# Mutations at the interface of a minibinder with a bacterial dehydratase

The binder covered a surface of 3-hydroxyacyl-[acyl-carrier-protein] dehydratase from Bacillota where the edge of a β-strand ran beside a largely hydrophobic patch formed by helices and loops. In the starting 72-residue minibinder, two helices lay against this patch, and the loop between them followed the strand. All structures and outcomes described here were computed by a predictive model, and none was measured.

Target sequence: MKKEEIYATLPHRYPMLFVDDIYEIDYGKHVRGVKNVSMNEPWVQGHFPEEPVFPGVLIIETMAQIGGFMFYSEEESKSLKAYLSKIDEVKFLRKVVPGEQLIVEADFISSFSKFAKVKCKGIVNGKAVAKAVVTYCFDEKINLEESK

Starting binder sequence: GEAERLYRYKKLAMLWNIAVDQLRIGEIGELKGTYDFAKIPPEKAKKYADLFMEWLEKEAEPKVLKELRKRQ

Predicted starting complex, target first:
Amino acid sequence: MKKEEIYATLPHRYPMLFVDDIYEIDYGKHVRGVKNVSMNEPWVQGHFPEEPVFPGVLIIETMAQIGGFMFYSEEESKSLKAYLSKIDEVKFLRKVVPGEQLIVEADFISSFSKFAKVKCKGIVNGKAVAKAVVTYCFDEKINLEESK
Amino acid sequence: GEAERLYRYKKLAMLWNIAVDQLRIGEIGELKGTYDFAKIPPEKAKKYADLFMEWLEKEAEPKVLKELRKRQ
């Protein structure tokens, strides 16, 4: 996905934009993307000075940002802007360090009214590093089934 | 606008709550809570958002300046 499209889709900017690329969108069902973790990020000097570790809370935010691309469509009339509403079932399974690529996979669970619930997983080198359930809110009611 | 600024503050405040809970359990583990945007008090949102950004950026330069002022 082009960087211009990422900027047009998300309002987040440095130092709170964590989406480096979106590899795959299955509209309303699945998304896969990446955050490249590097030594020159703001948190490195403080978390932790002799052992840089990507903060777990930022893994969660990264998953939420990438997960929201599930609602992106090239048909602009169908593309929905997702707002963060709730996060639960948070699990931190492995540390993530500079030099690693955080792959995020997100899968649709359910929707009701203007809300959609999504299961997010962070993966490094084929191993799960974090999981969460993210609920998004939209400006209008959504129907992610074949009702057009 | 003011609504967009409040949304940003409440989201950052929500992240602050996650970060605080993670500090209690360490780098590995499960958080028991639910983090709900609607439950962030609007009057506290900016305070928690500012704490989150300060924690995230951990400004060495302000600490250095503070130490230099003490020696003058």

Every mutation was made in the binder. Each design was built on and compared with the parent, meaning the best design up to that point.

## 1. K11N, M14W and L31V

Together, K11N, M14W and L31V caused a large predicted loss. In helix 1, binder Asn11 lacked the lysine's hydrogen bond to target His12 and salt bridge to Glu61, while binder Trp14 kept target Leu84 and Ile87 but lost Lys86. In the loop, the shorter Val31 no longer reached target Phe92. Any of these changes could have contributed.

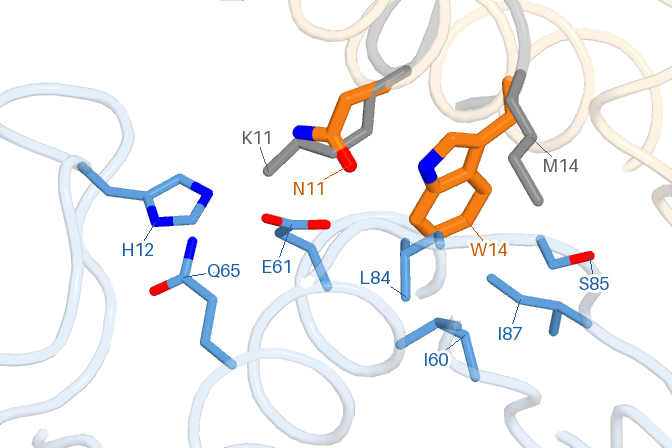
M14W and K11N near target His12, Glu61, Leu84 and Ile87, with old side chains in gray, new ones in orange and target residues in blue. In every panel, a dashed line is a polar contact in that particular model; the text follows the consensus of the predictions, so the two can differ.

## 2. K58N

K58N left predicted affinity about the same and was not kept. Binder Lys58, in helix 2, had only grazed target Gln45 and Gly46, so little was given up when asparagine made no lasting contact.

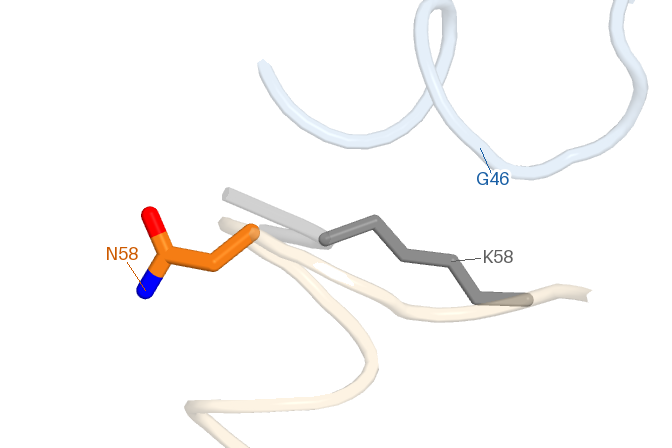
K58N beside target Gly46.

## 3. L56R

The L56R design performed much like the parent in silico and was set aside. In helix 2, leucine had rested against target Trp43 and Leu58, whereas arginine lay against Pro15, Met16 and Leu58. Its long hydrocarbon stem may have supplied comparable packing.

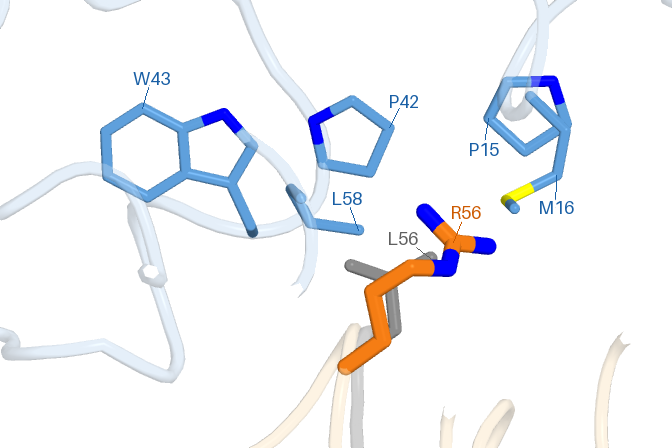
L56R among target Pro15, Met16, Trp43 and Leu58.

## 4. K58R

K58R brought no clear predicted change, and the parent stood. Arginine preserved the positive charge and only brushed target Gly46, consistent with a position at the margin of the interface.

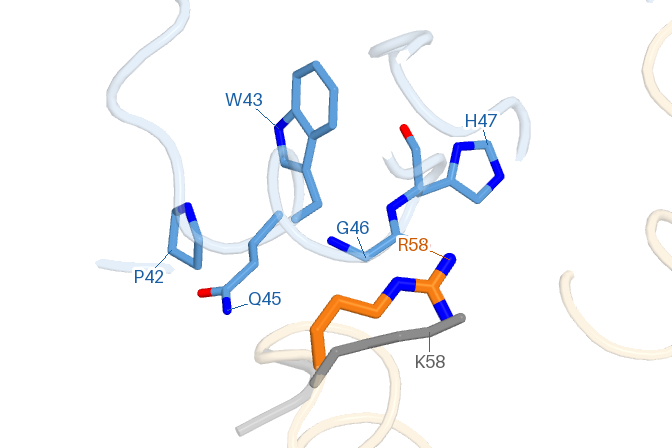
K58R near target Gln45, Gly46 and His47.

## 5. I18Y

With I18Y, predicted affinity fell sharply. Binder Ile18, in helix 1, had sat against target Val57 and Ile87, while tyrosine touched Val57, Ile60, Val90 and Phe92. Along the same helix, binder Tyr7 lost its hydrogen bond to the backbone of target Leu84, and binder Leu15 left target Glu61. The bulky ring probably disturbed the seating of the helix, despite reaching more of the target.

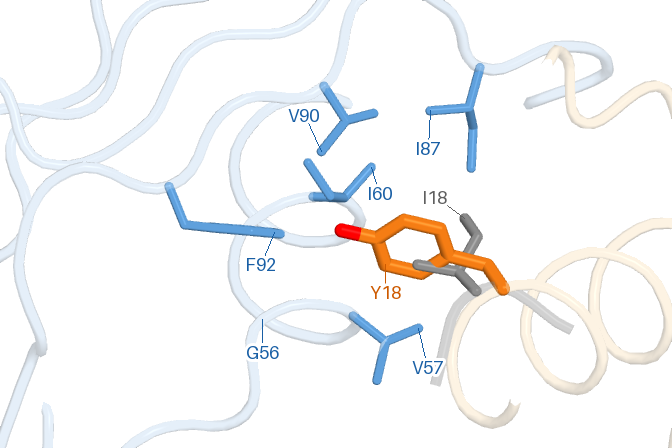
I18Y among target Val57, Ile60, Ile87, Val90 and Phe92.

## 6. L12I and L31F

The design carrying L12I and L31F was expected to be a much weaker binder. In helix 1, Ile12 lost the leucine's contact with target Met16. Binder Phe31 preserved the loop's contacts with target Val90 and Phe92, but binder Ile18 separated from target Ile87. Both mutations conserved hydrophobicity, suggesting that shape mattered at one or both sites.

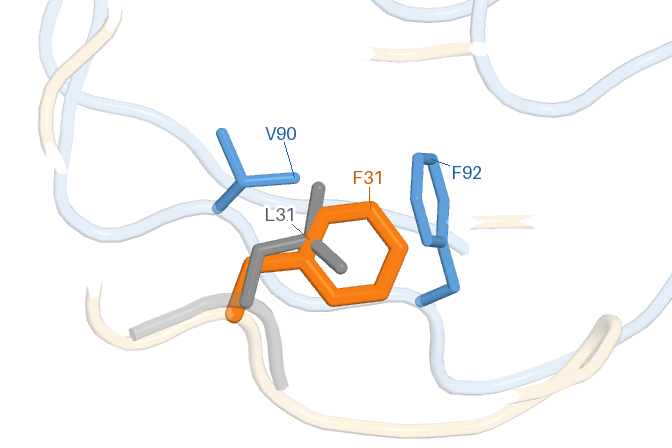
L31F beside target Val90 and Phe92.

## 7. E30Q

Predicted affinity was essentially unchanged by E30Q, which was not retained. Both glutamate and glutamine at this loop position leaned on target Lys91, so the negative charge appeared dispensable.

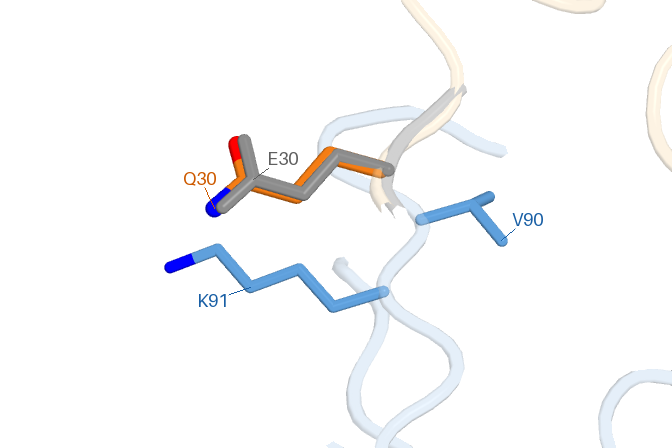
E30Q beside target Val90 and Lys91.

## 8. L12R and L31G

A large predicted loss followed L12R and L31G. The binder could not be placed reliably, so its new contacts were unknown. Introducing a charge beside target Met16 and removing the side chain that had covered target Val90 and Phe92 were both plausible causes.

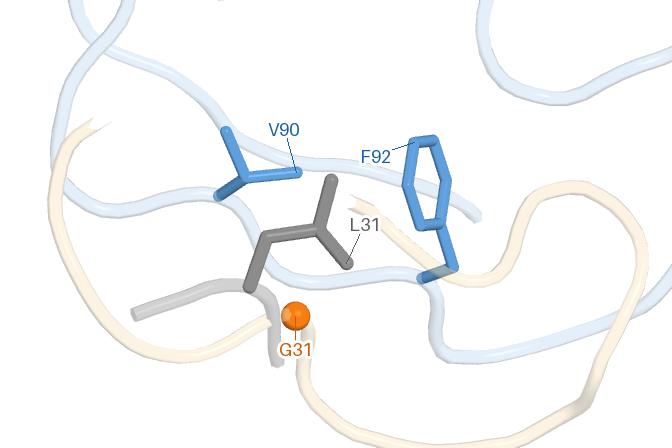
L31G with target Val90 and Phe92.

## 9. K32S and K58Y

The combination of K32S and K58Y roughly matched the parent in silico and did not replace it. Binder loop position 32 made no persistent target contact with either side chain, and binder Tyr58 only skimmed target Gln45.

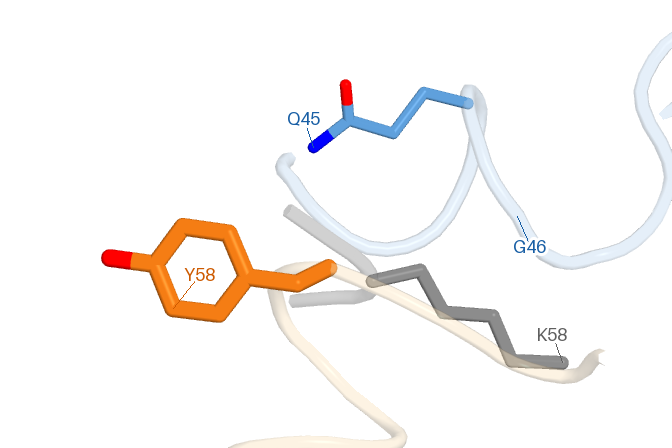
K58Y near target Gln45 and Gly46.

## 10. K11I

K11I made little difference to predicted affinity and was not adopted. Isoleucine gave up the polar bonds to target His12 and Glu61 but stayed against Leu84, which asparagine had scarcely reached in design 1. Nonpolar packing may have compensated for the missing bonds.

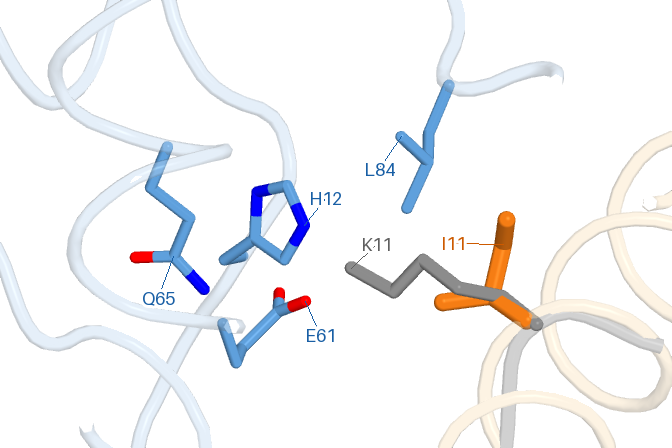
K11I among target His12, Glu61, Gln65 and Leu84.

## 11. L31P, F37L and L56E

L31P, F37L and L56E gave neither a predicted gain nor a loss, leaving the parent in place. Binder Pro31, which has no backbone NH, lost the hydrogen bond to target Val90 but still covered Val90 and Phe92. Binder Leu37 kept the backbone bond to target Ser85 and also touched Asn143. Binder Glu56 retained target Leu58 but not Trp43.

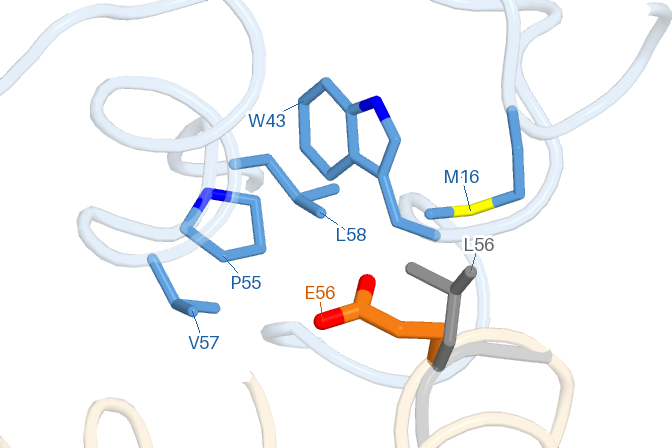
L56E near target Met16, Trp43 and Leu58.

## 12. M14Y, Q22D and K58Y

With M14Y, Q22D and K58Y, the design underperformed the parent in silico. Binder Gln22, in helix 1, had hydrogen-bonded to the backbone of target Gly56 and Val57, but the shorter aspartate bonded only to Gly56. Binder Tyr14 lost target Lys86, as tryptophan had. Because K58Y had been tolerated earlier, the other two mutations were the likelier causes.

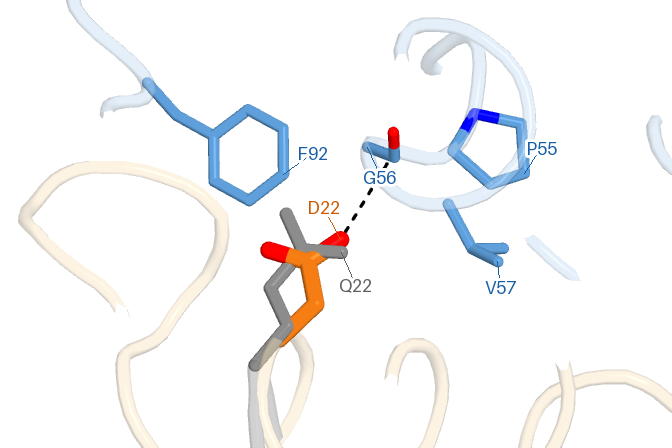
Q22D beside target Gly56, Val57 and Phe92.

## 13. M14D, E30D and M53K

After M14D, E30D and M53K, predicted affinity fell steeply, and no dependable binding geometry emerged. Binder Met14 had lain against target Leu84, Lys86 and Ile87, and binder Met53, in helix 2, against target Pro15 and Met16. Charges at these mostly nonpolar sites were probably costly, although the shortened acid near target Lys91 could not be excluded.

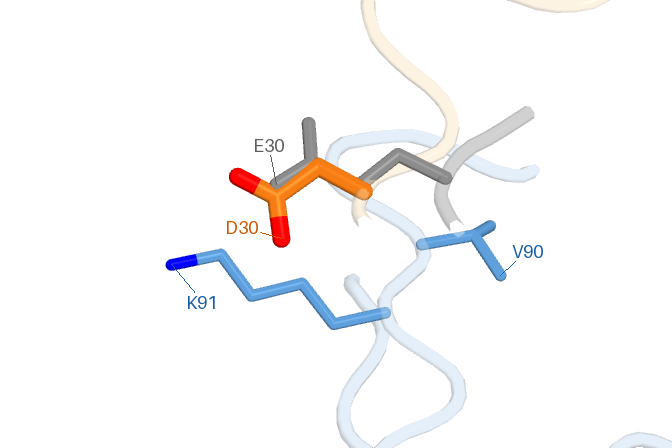
E30D with target Val90 and Lys91.

## 14. F37V

F37V produced a predicted gain, and this design became the parent. Like phenylalanine, valine at this loop position touched target Ser85 and bonded to its backbone. Binder Thr34 gained a hydrogen bond to target Asp88 and binder Leu56 reached target Met16, while binder Ile18 and Tyr35 lost packing against target Ile87. The β-branched valine may have favored the extended backbone needed for strand pairing, but the contacts did not settle the cause.

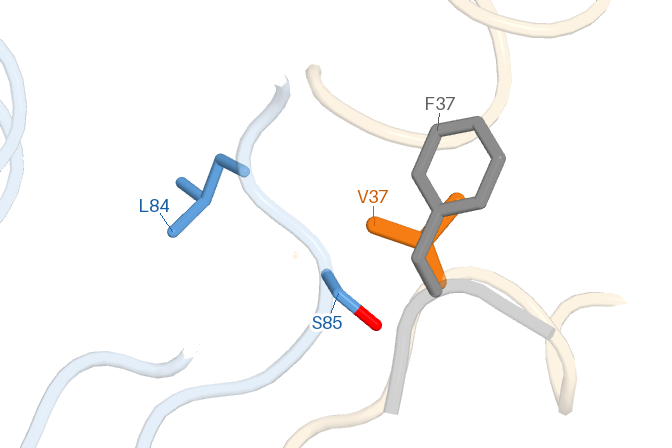
F37V beside target Leu84 and Ser85.

## 15. Y35R

The Y35R design greatly underperformed its new parent in silico, and its placement on the target was uncertain. Binder Tyr35 had paired with target Ile87 through the backbone, a bond that arginine could in principle also form. The ring may therefore have helped to hold the binder's own loop in shape.

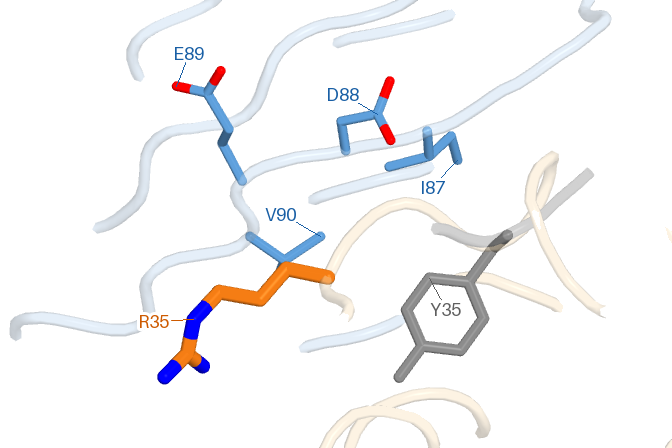
Y35R, laid onto the parent's pose, near target Ile87, Asp88, Glu89 and Val90.

## 16. E27G

E27G was about neutral for predicted affinity and was not carried forward. Binder Glu27, in the loop, had rested on target Lys95, whereas glycine made only a glancing contact with target Phe92. Losses elsewhere, including the bond from binder Gln22 to target Val57, carried no evident cost.

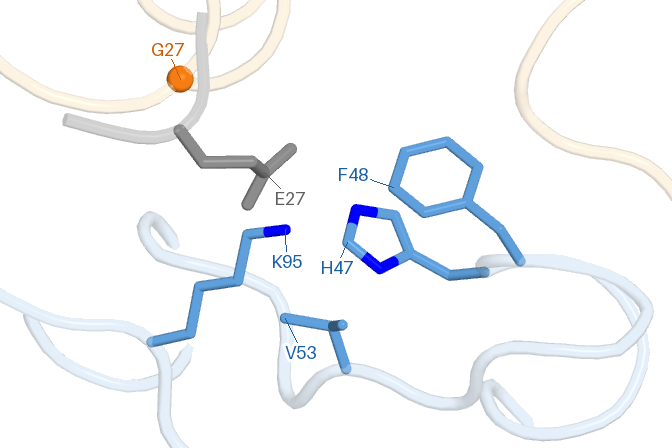
E27G near target His47, Phe48 and Lys95.

## 17. K11R and E27D

With K11R and E27D, predicted affinity rose, and both passed into the next parent. Binder Arg11 kept the salt bridge to target Glu61 and the contact with Leu84, and added packing against His12. Binder Asp27 formed a salt bridge with target Lys95 and touched Phe48. Farther along, binder Glu59 gained a backbone bond to target His47. Better charge pairing may have helped, but neither mutation was tested alone.

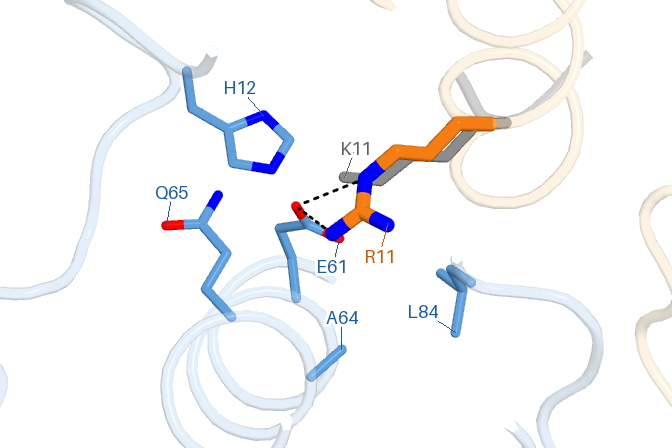
K11R among target His12, Glu61 and Leu84.

## 18. D27E, E59G and E61D

D27E, E59G and E61D yielded a design expected to be a stronger binder, which became the parent. The restored binder Glu27 traded the salt bridge with target Lys95 for a hydrogen bond to His47. Binder Gly59, just after helix 2, gave up packing against target Gln45 but bonded to the backbone of Gly46 as well as His47. Binder position 61 stayed against target Gly46. Glycine's flexibility may have eased the backbone pairing, though its effect was not isolated.

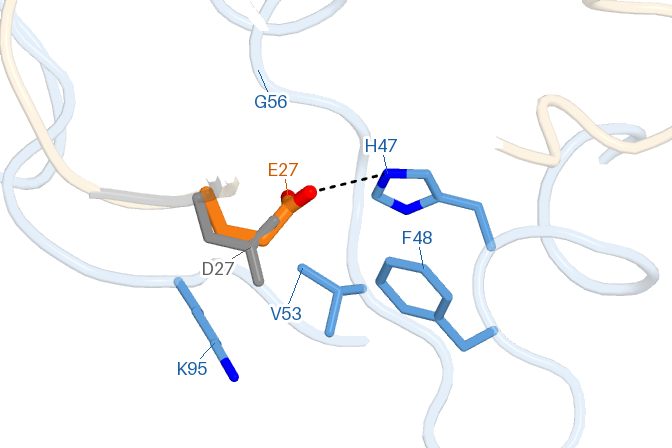
D27E near target His47, Phe48 and Lys95.

## 19. I25F, G29F and M53Y

I25F, G29F and M53Y led to a predicted loss and were discarded. Binder Phe25, in helix 1, lost the isoleucine's contact with target Phe92. Binder Phe29 kept the backbone bond to Phe92 and packed against it, while binder Leu31 lost that contact, suggesting crowding. Binder Tyr53 retained target Pro15 and Met16.

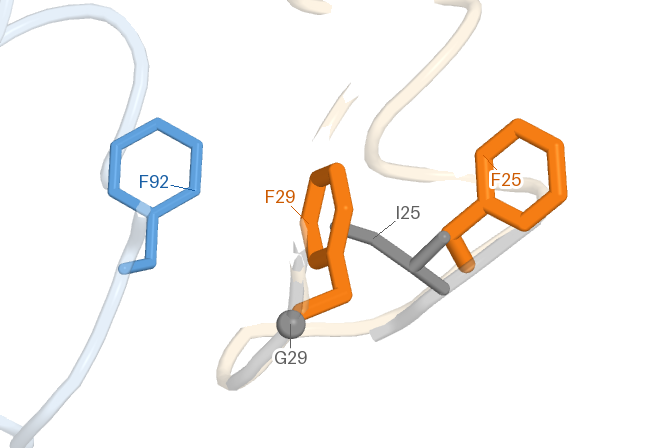
G29F and I25F beside target Phe92.

## The final design and the target's preferences

Design 18 was the best overall and far outperformed the starting binder in silico. It differed from the start by K11R, F37V, E59G and E61D, and its interface was predicted with confidence.

Final binder sequence: GEAERLYRYKRLAMLWNIAVDQLRIGEIGELKGTYDVAKIPPEKAKKYADLFMEWLEKGADPKVLKELRKRQ

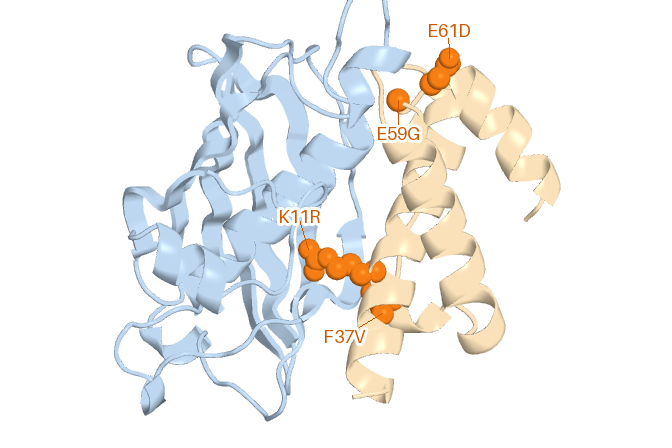
The final complex, with the target in pale blue, the binder in pale orange and the side chains that differ from the start as orange spheres.

The predictions favored a binder loop that paired with the target's strand edge, through backbone bonds from binder Gly29, Leu31, Tyr35 and Val37 to target Phe92, Val90, Ile87 and Ser85, respectively. Side chains mattered even here: valine was preferred to phenylalanine at binder position 37, and tyrosine strongly to arginine at 35.

In helix 1, they favored aliphatic side chains over target Val57, Leu84 and Ile87, most clearly isoleucine rather than tyrosine at binder position 18. Position 11 accepted a long cation paired with target Glu61 or a hydrophobic residue against target Leu84. Binder Leu12, Met14, Gln22 and Met53 appeared worth preserving, although they were only changed alongside other residues. After helix 2, the best design used glycine at 59 to pair with the backbone of target Gly46 and His47.

Binder positions 27, 30, 32, 56 and 58 tolerated at least some substitution. The predictions argued against added aromatic bulk at binder position 18 and, less directly, against such bulk at binder position 14 or around target Phe92, and against charges at binder positions 12, 14 and 53.